# A nanobody against a viral uracil-DNA glycosylase-like protein

An asparagine sits in the last helix of this target, a uracil-DNA glycosylase-like domain-containing protein from a viral metagenome. Beside it lie a glutamate and a leucine-rich surface. The structures and binding outcomes here all come from models, and none has been measured.

Target: MSLIYEINNLQTNWKDWFLNYSKEICEIDKKLSEEKPLYNTLSIFPKQEHIFRCFNYFNIKNTKVVIIGQDCYHGKNQANGLCFSVDNEIKNPPSLRNILKELNSDLEIKRTSSDFTDLGQQGILFLNCSLTVLEKSPLSHMEYWYKLTNQVIEKISSDNENIVFVLWGNFAKNKKKYIDTKKHFILEATHPSPLSANRGEFFGCKHFSKINELLL

Starting nanobody: QVQLVESGGGLVQAGDSLRLSCAASGLTFSDYIMGWFRQAPGREREFVASISGKGGRRYGTDSVKGRFAISRDNAKNTMYLQMNSLKPEDTAVYYCAAKSKYSIFIKFRYWGQGTQVTVSS

Computed backbone of the complex, before any changes:
Amino acid sequence: MSLIYEINNLQTNWKDWFLNYSKEICEIDKKLSEEKPLYNTLSIFPKQEHIFRCFNYFNIKNTKVVIIGQDCYHGKNQANGLCFSVDNEIKNPPSLRNILKELNSDLEIKRTSSDFTDLGQQGILFLNCSLTVLEKSPLSHMEYWYKLTNQVIEKISSDNENIVFVLWGNFAKNKKKYIDTKKHFILEATHPSPLSANRGEFFGCKHFSKINELLL
Amino acid sequence: QVQLVESGGGLVQAGDSLRLSCAASGLTFSDYIMGWFRQAPGREREFVASISGKGGRRYGTDSVKGRFAISRDNAKNTMYLQMNSLKPEDTAVYYCAAKSKYSIFIKFRYWGQGTQVTVSS
Repeated sequence: MSLIYEINNLQTNWKDWFLNYSKEICEIDKKLSEEKPLYNTLSIFPKQEHIFRCFNYFNIKNTKVVIIGQDCYHGKNQANGLCFSVDNEIKNPPSLRNILKELNSDLEIKRTSSDFTDLGQQGILFLNCSLTVLEKSPLSHMEYWYKLTNQVIEKISSDNENIVFVLWGNFAKNKKKYIDTKKHFILEATHPSPLSANRGEFFGCKHFSKINELLL
Repeated sequence: QVQLVESGGGLVQAGDSLRLSCAASGLTFSDYIMGWFRQAPGREREFVASISGKGGRRYGTDSVKGRFAISRDNAKNTMYLQMNSLKPEDTAVYYCAAKSKYSIFIKFRYWGQGTQVTVSS
């Protein structure tokens, strides 16, 4: 695995930013390489070419919305490099089903597409705080990535104004400390997972219509 | 065919008030998020205020907070911008804009021709 190779393939100015963190990237790559022989029957998700996918749609200053996820999906063919998203042929994970339910209710539409590439192309950064995960092992790479992805959030906040940060659940809400909340809009709700969404305020939060109203 | 027509601009002195109107036609008005933008000479167009289709949610840029109020009358297909305590820095061409509340995350699609507001010191 070569994370530096994938960073050099980026078509946005995230490439130069990540290269400034090449030491941290190489440390992560070393940890992933040391892990691979120990788990030779298990895969690392997403596919290598998708690890930095969310960073390849627009330059840092063209960011309009940031949706913060904690971790990649850990099942085969699920994680596609955009938080919460799966490719259209993949069965919708529970949190994604609830996201689509709220989106459709809020906007009064019937979206069925689970692939968020079109939204990414419009300036939405679907950021997981861990860019990789070991198969069947949720949260397994959080310690590798979290310092770097905290710096991503800070960079986006410092370089921009009037971004909409979408923070679902306590993990995402704790990322507010990296966001200049005087410069940006913060939309908070409970997590879309069935355990949280049915007991909290995720359904009816109306974040998608609020995003439409806030985007310029 | 969608048309947005601004009116109510003019030349005023600092501290004065003006009310801008935007008459919309060719659309189901309540289905559209409406906005006011402005552009001063030599500057990029900037957001001033916006209002949801039913009028329940309103947003405004910090430089006009407390001085400008956006509203809409859906029965008349008209949006308004009440501008109070005007300053010379409010001098600009003011544009009415619209986008569908049903379209996911797109920019304002329809624009008016603009109305000039000039605030002398």

Numbering is sequential along each chain, with no antibody scheme. That asparagine, target Asn212, initially hydrogen-bonds to the backbone of the nanobody's third binding loop, CDR3, while CDR2 engages target Glu213. Each step makes replacements in the working design, the best nanobody so far.

## The flanks of CDR3

What happens on changing phenylalanine 108 to valine? The ring rests against target Leu216.

Prediction: affinity rises sharply, and Val108 joins the working design. Valine makes no lasting target contact, but binder Ile33 and Lys99 now reach Leu216. The ring may have been obstructing a closer fit.

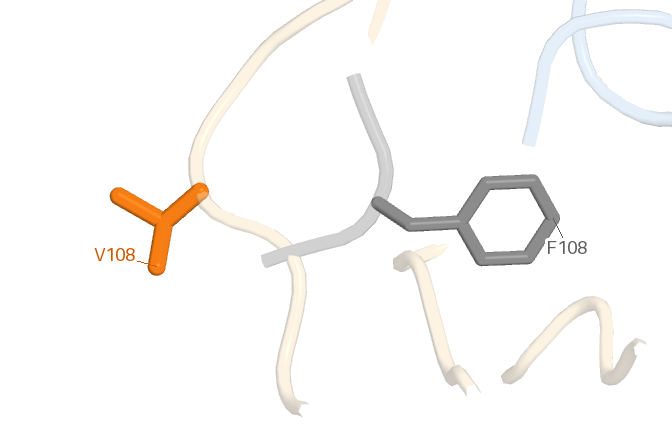
Phenylalanine 108 to valine, old binder overlaid on the new pose; close-ups show old side chains gray, new ones orange and target residues blue, though none is near enough here. The close-ups each come from a single predicted structure, whose polar contacts are dashed; some don't hold up in repeat predictions, and the text doesn't count them.

What about lysine 101 to phenylalanine? The lysine only brushes target Leu107, Glu108 and Asn212.

Prediction: the variant binds far worse. The ring meets target Leu107, Glu108 and Ser209, but binder Phe105 loses target Ile124 and its backbone bond to Asn212. Accommodating the ring probably disturbs the loop.

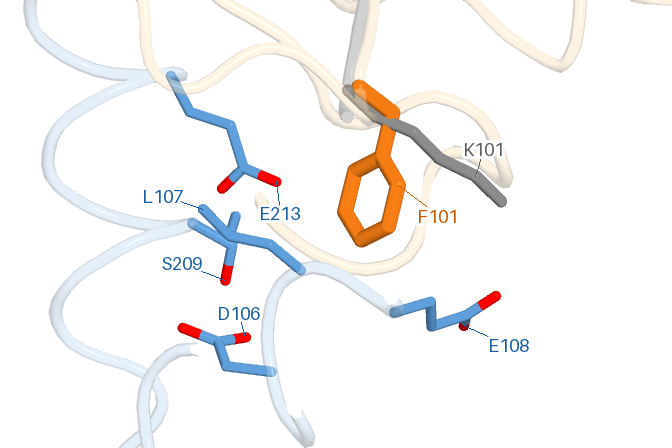
Lysine 101 to phenylalanine, near target Leu107, Glu108 and Ser209.

## CDR2 and the tip of CDR3

How do arginine 57 to serine, alanine 97 to leucine and phenylalanine 105 to tryptophan fare together? Arg57 hydrogen-bonds to target Ser209 and pairs with Glu213, while Ala97 grazes Leu216. Phe105 contacts target Ile124 and Ile211 and bonds to Asn212 through its backbone.

Prediction: affinity falls steeply, and the nanobody cannot be placed reliably. A lost salt bridge or added bulk could be responsible.

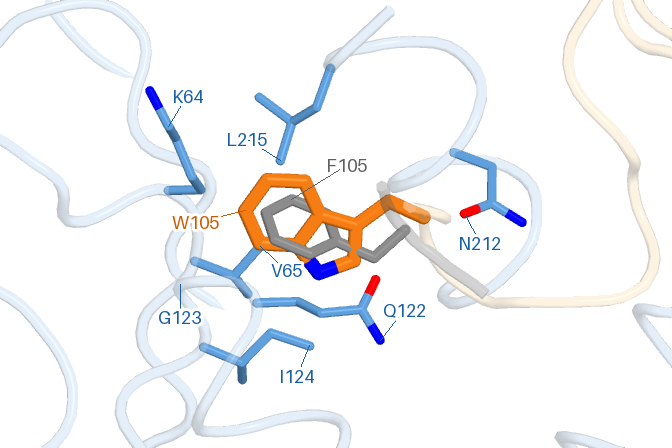
Phenylalanine 105 to tryptophan, near target Val65, Ile124 and Asn212.

What follows from tyrosine 102 to valine, serine 103 to tyrosine and phenylalanine 105 to leucine? Tyr102 lies against target Glu108, and the other two make backbone bonds to Asn212, with Phe105 also touching Ile124 and Ile211.

Prediction: the trio underperforms in silico. Both backbone bonds survive, Val102 meets target Ile109, and Leu105 extends to target Val65, Gln122 and Leu215. Binder Ile104 loses Ile109, but the contacts offer no clear explanation.

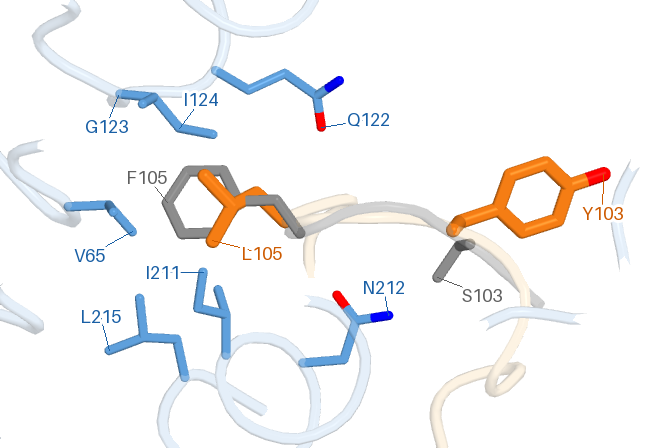
Phenylalanine 105 to leucine and serine 103 to tyrosine, near target Ile124, Ile211 and Asn212.

And serine 50 to tryptophan, alanine 97 to glycine and serine 103 to asparagine? Ser50 hydrogen-bonds to the backbone of target Glu213, Ala97 skims Leu216, and Ser103's backbone holds Asn212.

Prediction: binding is greatly diminished, with no dependable pose. Tryptophan may crowd the space that serine occupied, though its effect is not isolated.

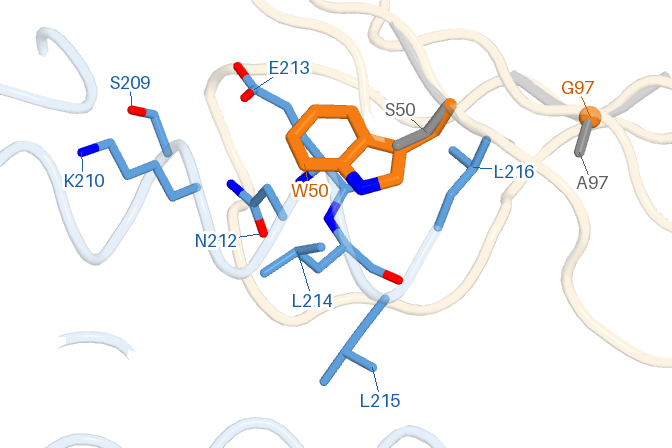
Serine 50 to tryptophan and alanine 97 to glycine, overlaid on the earlier pose near target Glu213 and Leu216.

How does the loop respond to isoleucine 104 to valine, phenylalanine 105 to threonine and isoleucine 106 to asparagine? Ile104 touches target Ile109 and Leu119, Phe105 engages Ile124, Ile211 and Asn212, and Ile106's backbone bonds to Gln122.

Prediction: this version binds much worse. Val104 moves to target Phe208, Thr105 bonds to Gln122 instead of Asn212, and Asn106 makes only glancing contact. Smaller or more polar side chains probably cover this oily surface less well.

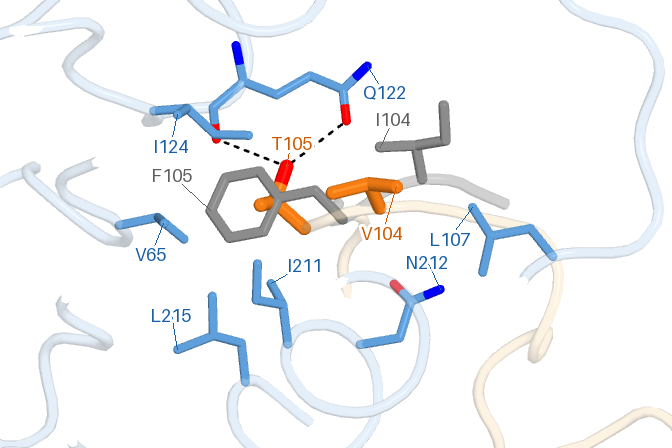
Phenylalanine 105 to threonine and isoleucine 104 to valine, near target Gln122, Ile124 and Ile211.

What of serine 50 to arginine, tyrosine 59 to leucine and tyrosine 102 to glycine? Ser50 and Tyr59 hydrogen-bond to target Glu213, Tyr59 also touches Lys210 and Leu214, and Tyr102 leans on Glu108.

Prediction: the set badly underperforms in silico, leaving the binding geometry uncertain. Losing two hydroxyl bonds and two rings may outweigh any attraction between arginine and Glu213.

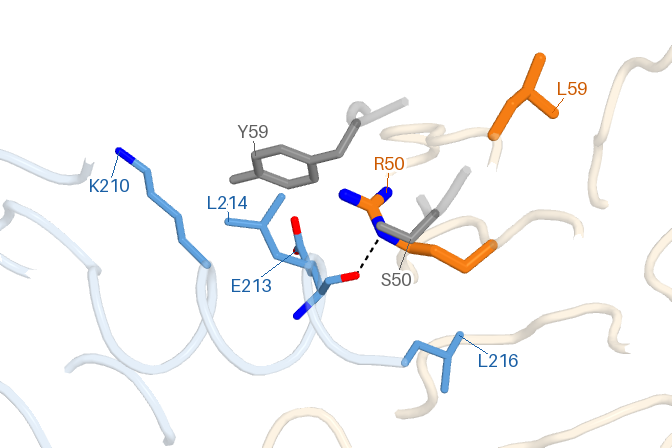
Serine 50 to arginine and tyrosine 59 to leucine, near target Lys210, Glu213 and Leu214.

## The leucine patch and Asn212

What comes of aspartate 31 to arginine, glycine 56 to threonine and isoleucine 104 to leucine? Asp31 in CDR1 and Gly56 in CDR2 have no stable target contacts, while Ile104 touches target Ile109 and Leu119.

Prediction: binding gets a large boost, and all three enter the working design. Arg31 forms a salt bridge with target Glu108. Leu104 nestles among target Leu103, Leu107 and Ile109, its backbone bonding to Gln122, while Thr56 stays clear. The pose shifts: binder Ser50 and Arg57 lose their bonds to target Glu213 and Ser209, and binder Arg58 reaches target Phe185 and Leu214. Charge pairing and a better hydrophobic fit are plausible causes, but no single replacement can be credited.

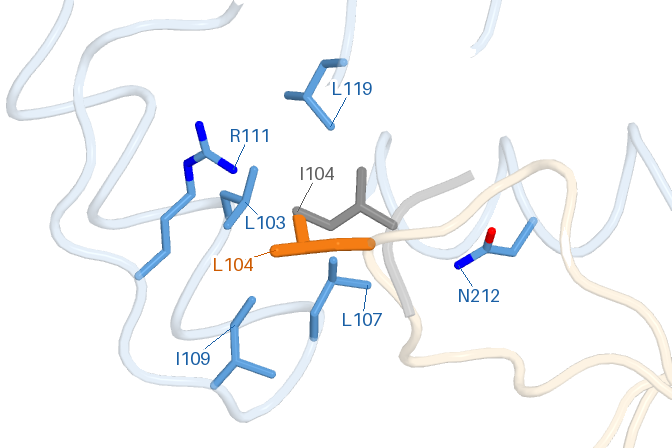
Isoleucine 104 to leucine, among target Leu103, Leu107 and Ile109.

What does serine 103 to arginine do alone? The serine's backbone bonds to target Asn212.

Prediction: affinity drops heavily, and no trustworthy pose emerges. Tyrosine kept this bond in the earlier pose, so size may not be the whole problem; a charge near the target's leucines could also be costly.

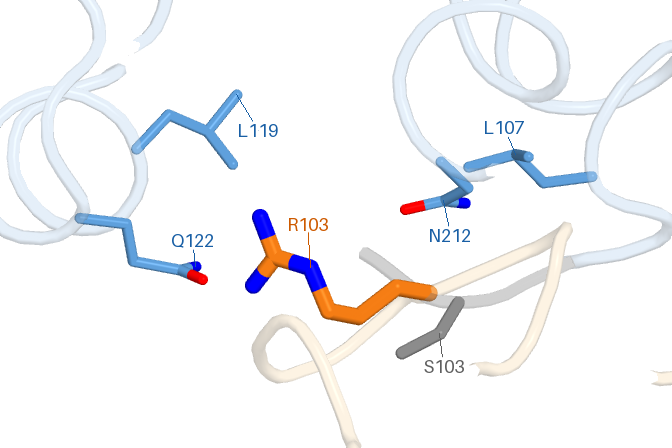
Serine 103 to arginine, overlaid on the earlier pose near target Leu107, Leu119 and Asn212.

## Around the two glutamates

How do isoleucine 33 to leucine, lysine 101 to phenylalanine and phenylalanine 105 to leucine combine? Ile33 touches target Asn212, Glu213 and Leu216. Lys101 now contacts Ser209, forms a salt bridge with Glu213 and makes a backbone bond to Asn212. Phe105 just brushes Gln122.

Prediction: the combination binds far worse. Both leucines keep their predecessors' contacts, but the salt bridge disappears, as do the bonds from binder Lys99 to target Leu215 and binder Leu104 to target Gln122. The lost charge is one suspect.

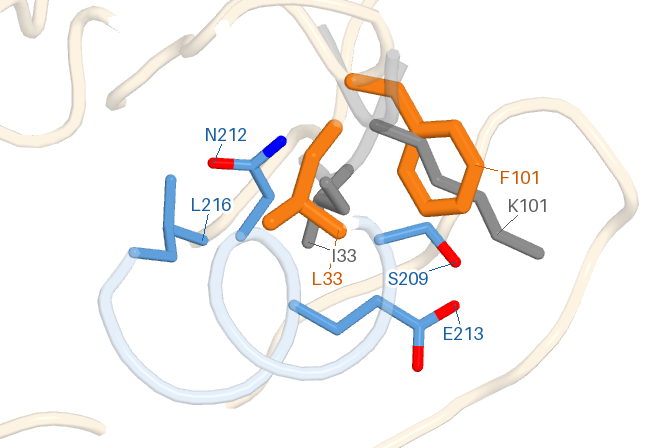
Lysine 101 to phenylalanine and isoleucine 33 to leucine, near target Asn212, Glu213 and Leu216.

What if isoleucine 33 to leucine accompanies tyrosine 102 to serine and serine 103 to arginine? Ile33 spans target Asn212, Glu213 and Leu216, Tyr102 covers target Leu107 and Glu108, and Ser103's backbone holds Asn212.

Prediction: affinity falls a long way, with no convincing placement. Arg103 was damaging alone and might suffice to explain this.

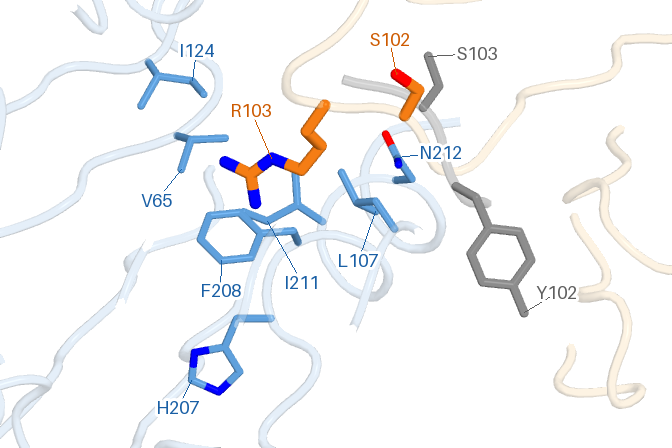
Tyrosine 102 to serine and serine 103 to arginine, overlaid on the earlier pose near target Leu107 and Asn212.

How does lysine 101 to phenylalanine fare alone in this working design? The lysine pairs with target Glu213 and also engages Ser209 and Asn212.

Prediction: it greatly diminishes binding. Phenylalanine keeps Ser209 and the Asn212 backbone bond but cannot form the salt bridge, and binder Arg31 loses its own to target Glu108. In both poses, this ring seems to unsettle contacts elsewhere.

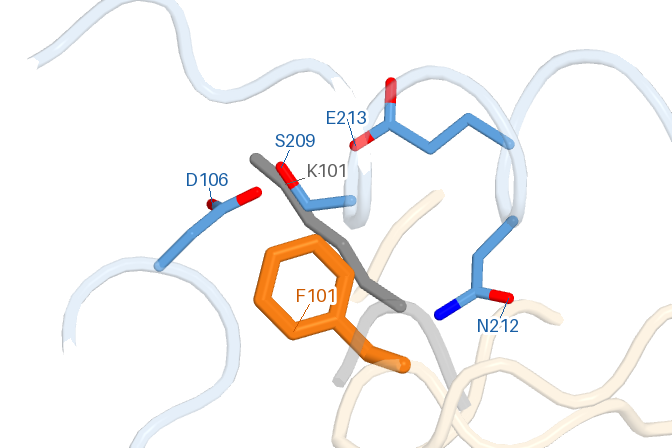
Lysine 101 to phenylalanine, near target Ser209, Asn212 and Glu213.

And tyrosine 102 to serine by itself? The ring lies across target Leu107 and Glu108.

Prediction: the nanobody binds much worse. Serine scarcely reaches target Leu107 and Ile109. Binder Lys101 gains a salt bridge to Glu108 but leaves Ser209, and Lys99 loses its bond to target Leu215. The broad ring likely helps seat the loop.

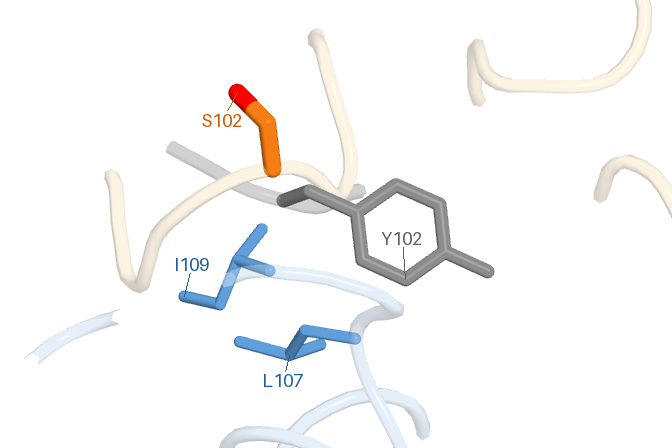
Tyrosine 102 to serine, old binder overlaid on the new pose near target Leu107 and Ile109.

What results from glycine 35 to tyrosine, lysine 101 to serine and lysine 107 to leucine? Gly35 grazes target Leu216, Lys101 pairs with Glu213, and Lys107 rests on Gln122.

Prediction: affinity plunges, and the pose is unresolved. Serine cannot supply the salt bridge, and tyrosine may not fit where glycine sat.

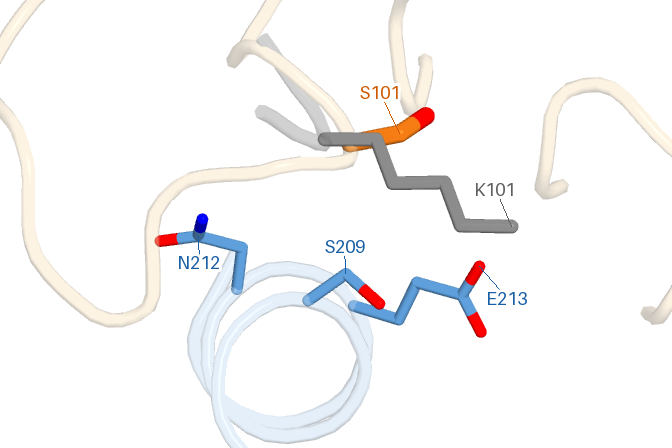
Lysine 101 to serine, overlaid on the earlier pose near target Ser209, Asn212 and Glu213.

## Gln122 and the target's C-terminal leucines

What happens with lysine 99 to phenylalanine, phenylalanine 105 to tyrosine and lysine 107 to arginine? Lys99 touches target Asn212 and Leu216 and bonds to Leu215's backbone. Phe105 skims Gln122, which Lys107 also contacts.

Prediction: the variant strongly underperforms in silico, without a credible pose. Phenylalanine lacks lysine's hydrogen-bonding amine, which may matter more than the two conservative replacements.

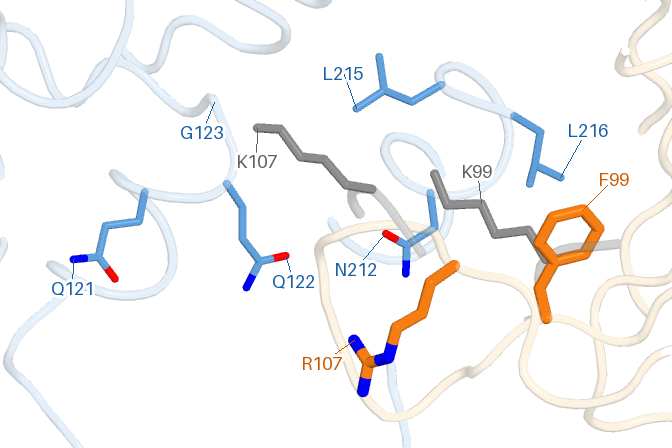
Lysine 99 to phenylalanine and lysine 107 to arginine, near target Gln122, Leu215 and Leu216.

What about serine 103 to phenylalanine, leucine 104 to phenylalanine and phenylalanine 105 to leucine? Ser103's backbone bonds to target Asn212, Leu104 sits against target Leu103, Leu107 and Ile109, and Phe105 brushes Gln122.

Prediction: binding is severely diminished, and the complex has no reliable arrangement. Two adjacent rings may overfill the site.

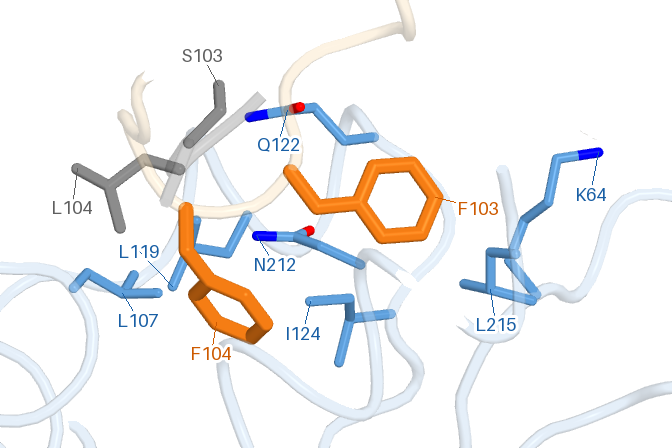
Leucine 104 and serine 103 to phenylalanine, near target Leu107, Leu119 and Asn212.

How do arginine 31 to valine, lysine 99 to glutamate and leucine 104 to alanine fare? Arg31 pairs with target Glu108, Lys99 bonds to Leu215's backbone, and Leu104 occupies the leucine patch.

Prediction: affinity falls drastically, with the pose left in doubt. A salt bridge, a hydrogen-bond donor and hydrophobic bulk vanish together, so any could be responsible.

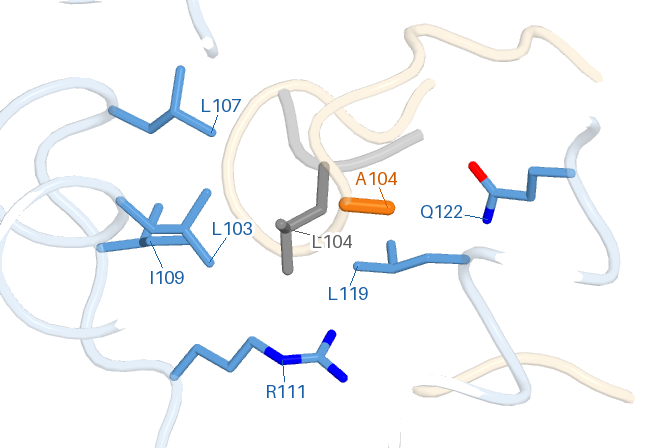
Leucine 104 to alanine, near target Leu103, Leu107 and Ile109.

What does isoleucine 33 to leucine do on its own? The isoleucine touches target Asn212, Glu213 and Leu216.

Prediction: it binds far worse, retaining only Glu213 of those contacts. Isoleucine's branching near the backbone may fit better, although leucine kept all three in an earlier combination, so contacts alone do not settle the cause.

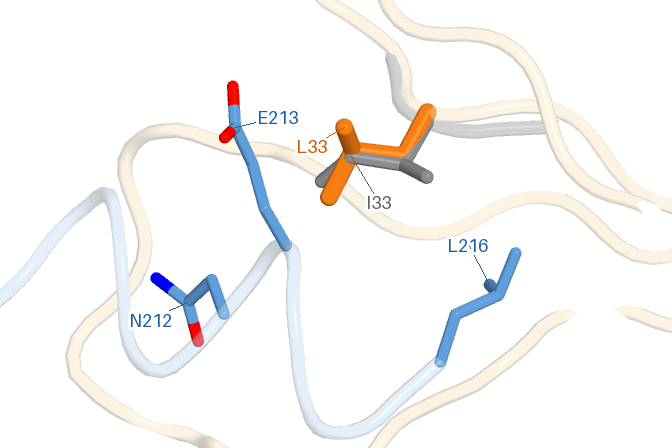
Isoleucine 33 to leucine, near target Asn212, Glu213 and Leu216.

## What this surface favors

The best design carries Arg31, Thr56, Leu104 and Val108. It is predicted to bind far better than the starting nanobody, with a confidently modelled interface.

Final nanobody: QVQLVESGGGLVQAGDSLRLSCAASGLTFSRYIMGWFRQAPGREREFVASISGKGTRRYGTDSVKGRFAISRDNAKNTMYLQMNSLKPEDTAVYYCAAKSKYSLFIKVRYWGQGTQVTVSS

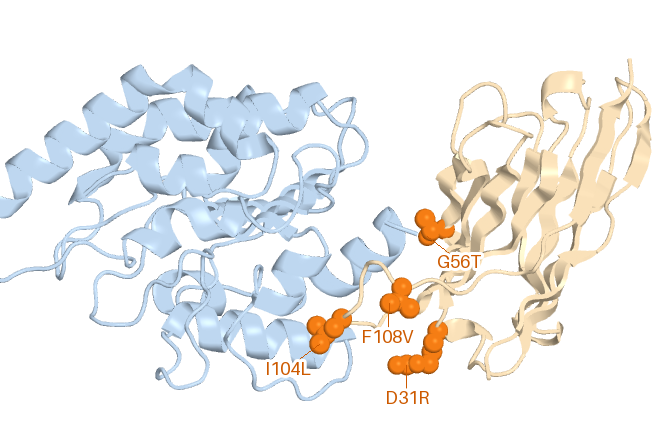
The final complex, target pale blue and binder pale orange, with side chains that differ from the start as orange spheres.

The predictions favor a CDR3 whose backbone bonds to target Asn212 through positions 101 and 103, and to target Gln122 through 104 and 106. They favor positive side chains facing the glutamates, with binder Arg31 at Glu108 and Lys101 at Glu213. Binder Lys99 and Arg58 add hydrogen bonds to the backbone of target Leu215 and Leu214.

For the hydrophobic surface, they favor leucine at binder position 104, tyrosine at 102, isoleucine at 33 and a small valine at 108. The evidence for 31 and 104 comes only from combined replacements, and the contributions of Lys99 and Arg58 are not isolated.

The replacements most clearly disfavored, each predicted to be costly on its own, are leucine at binder position 33, phenylalanine at 101, serine at 102 and arginine at 103.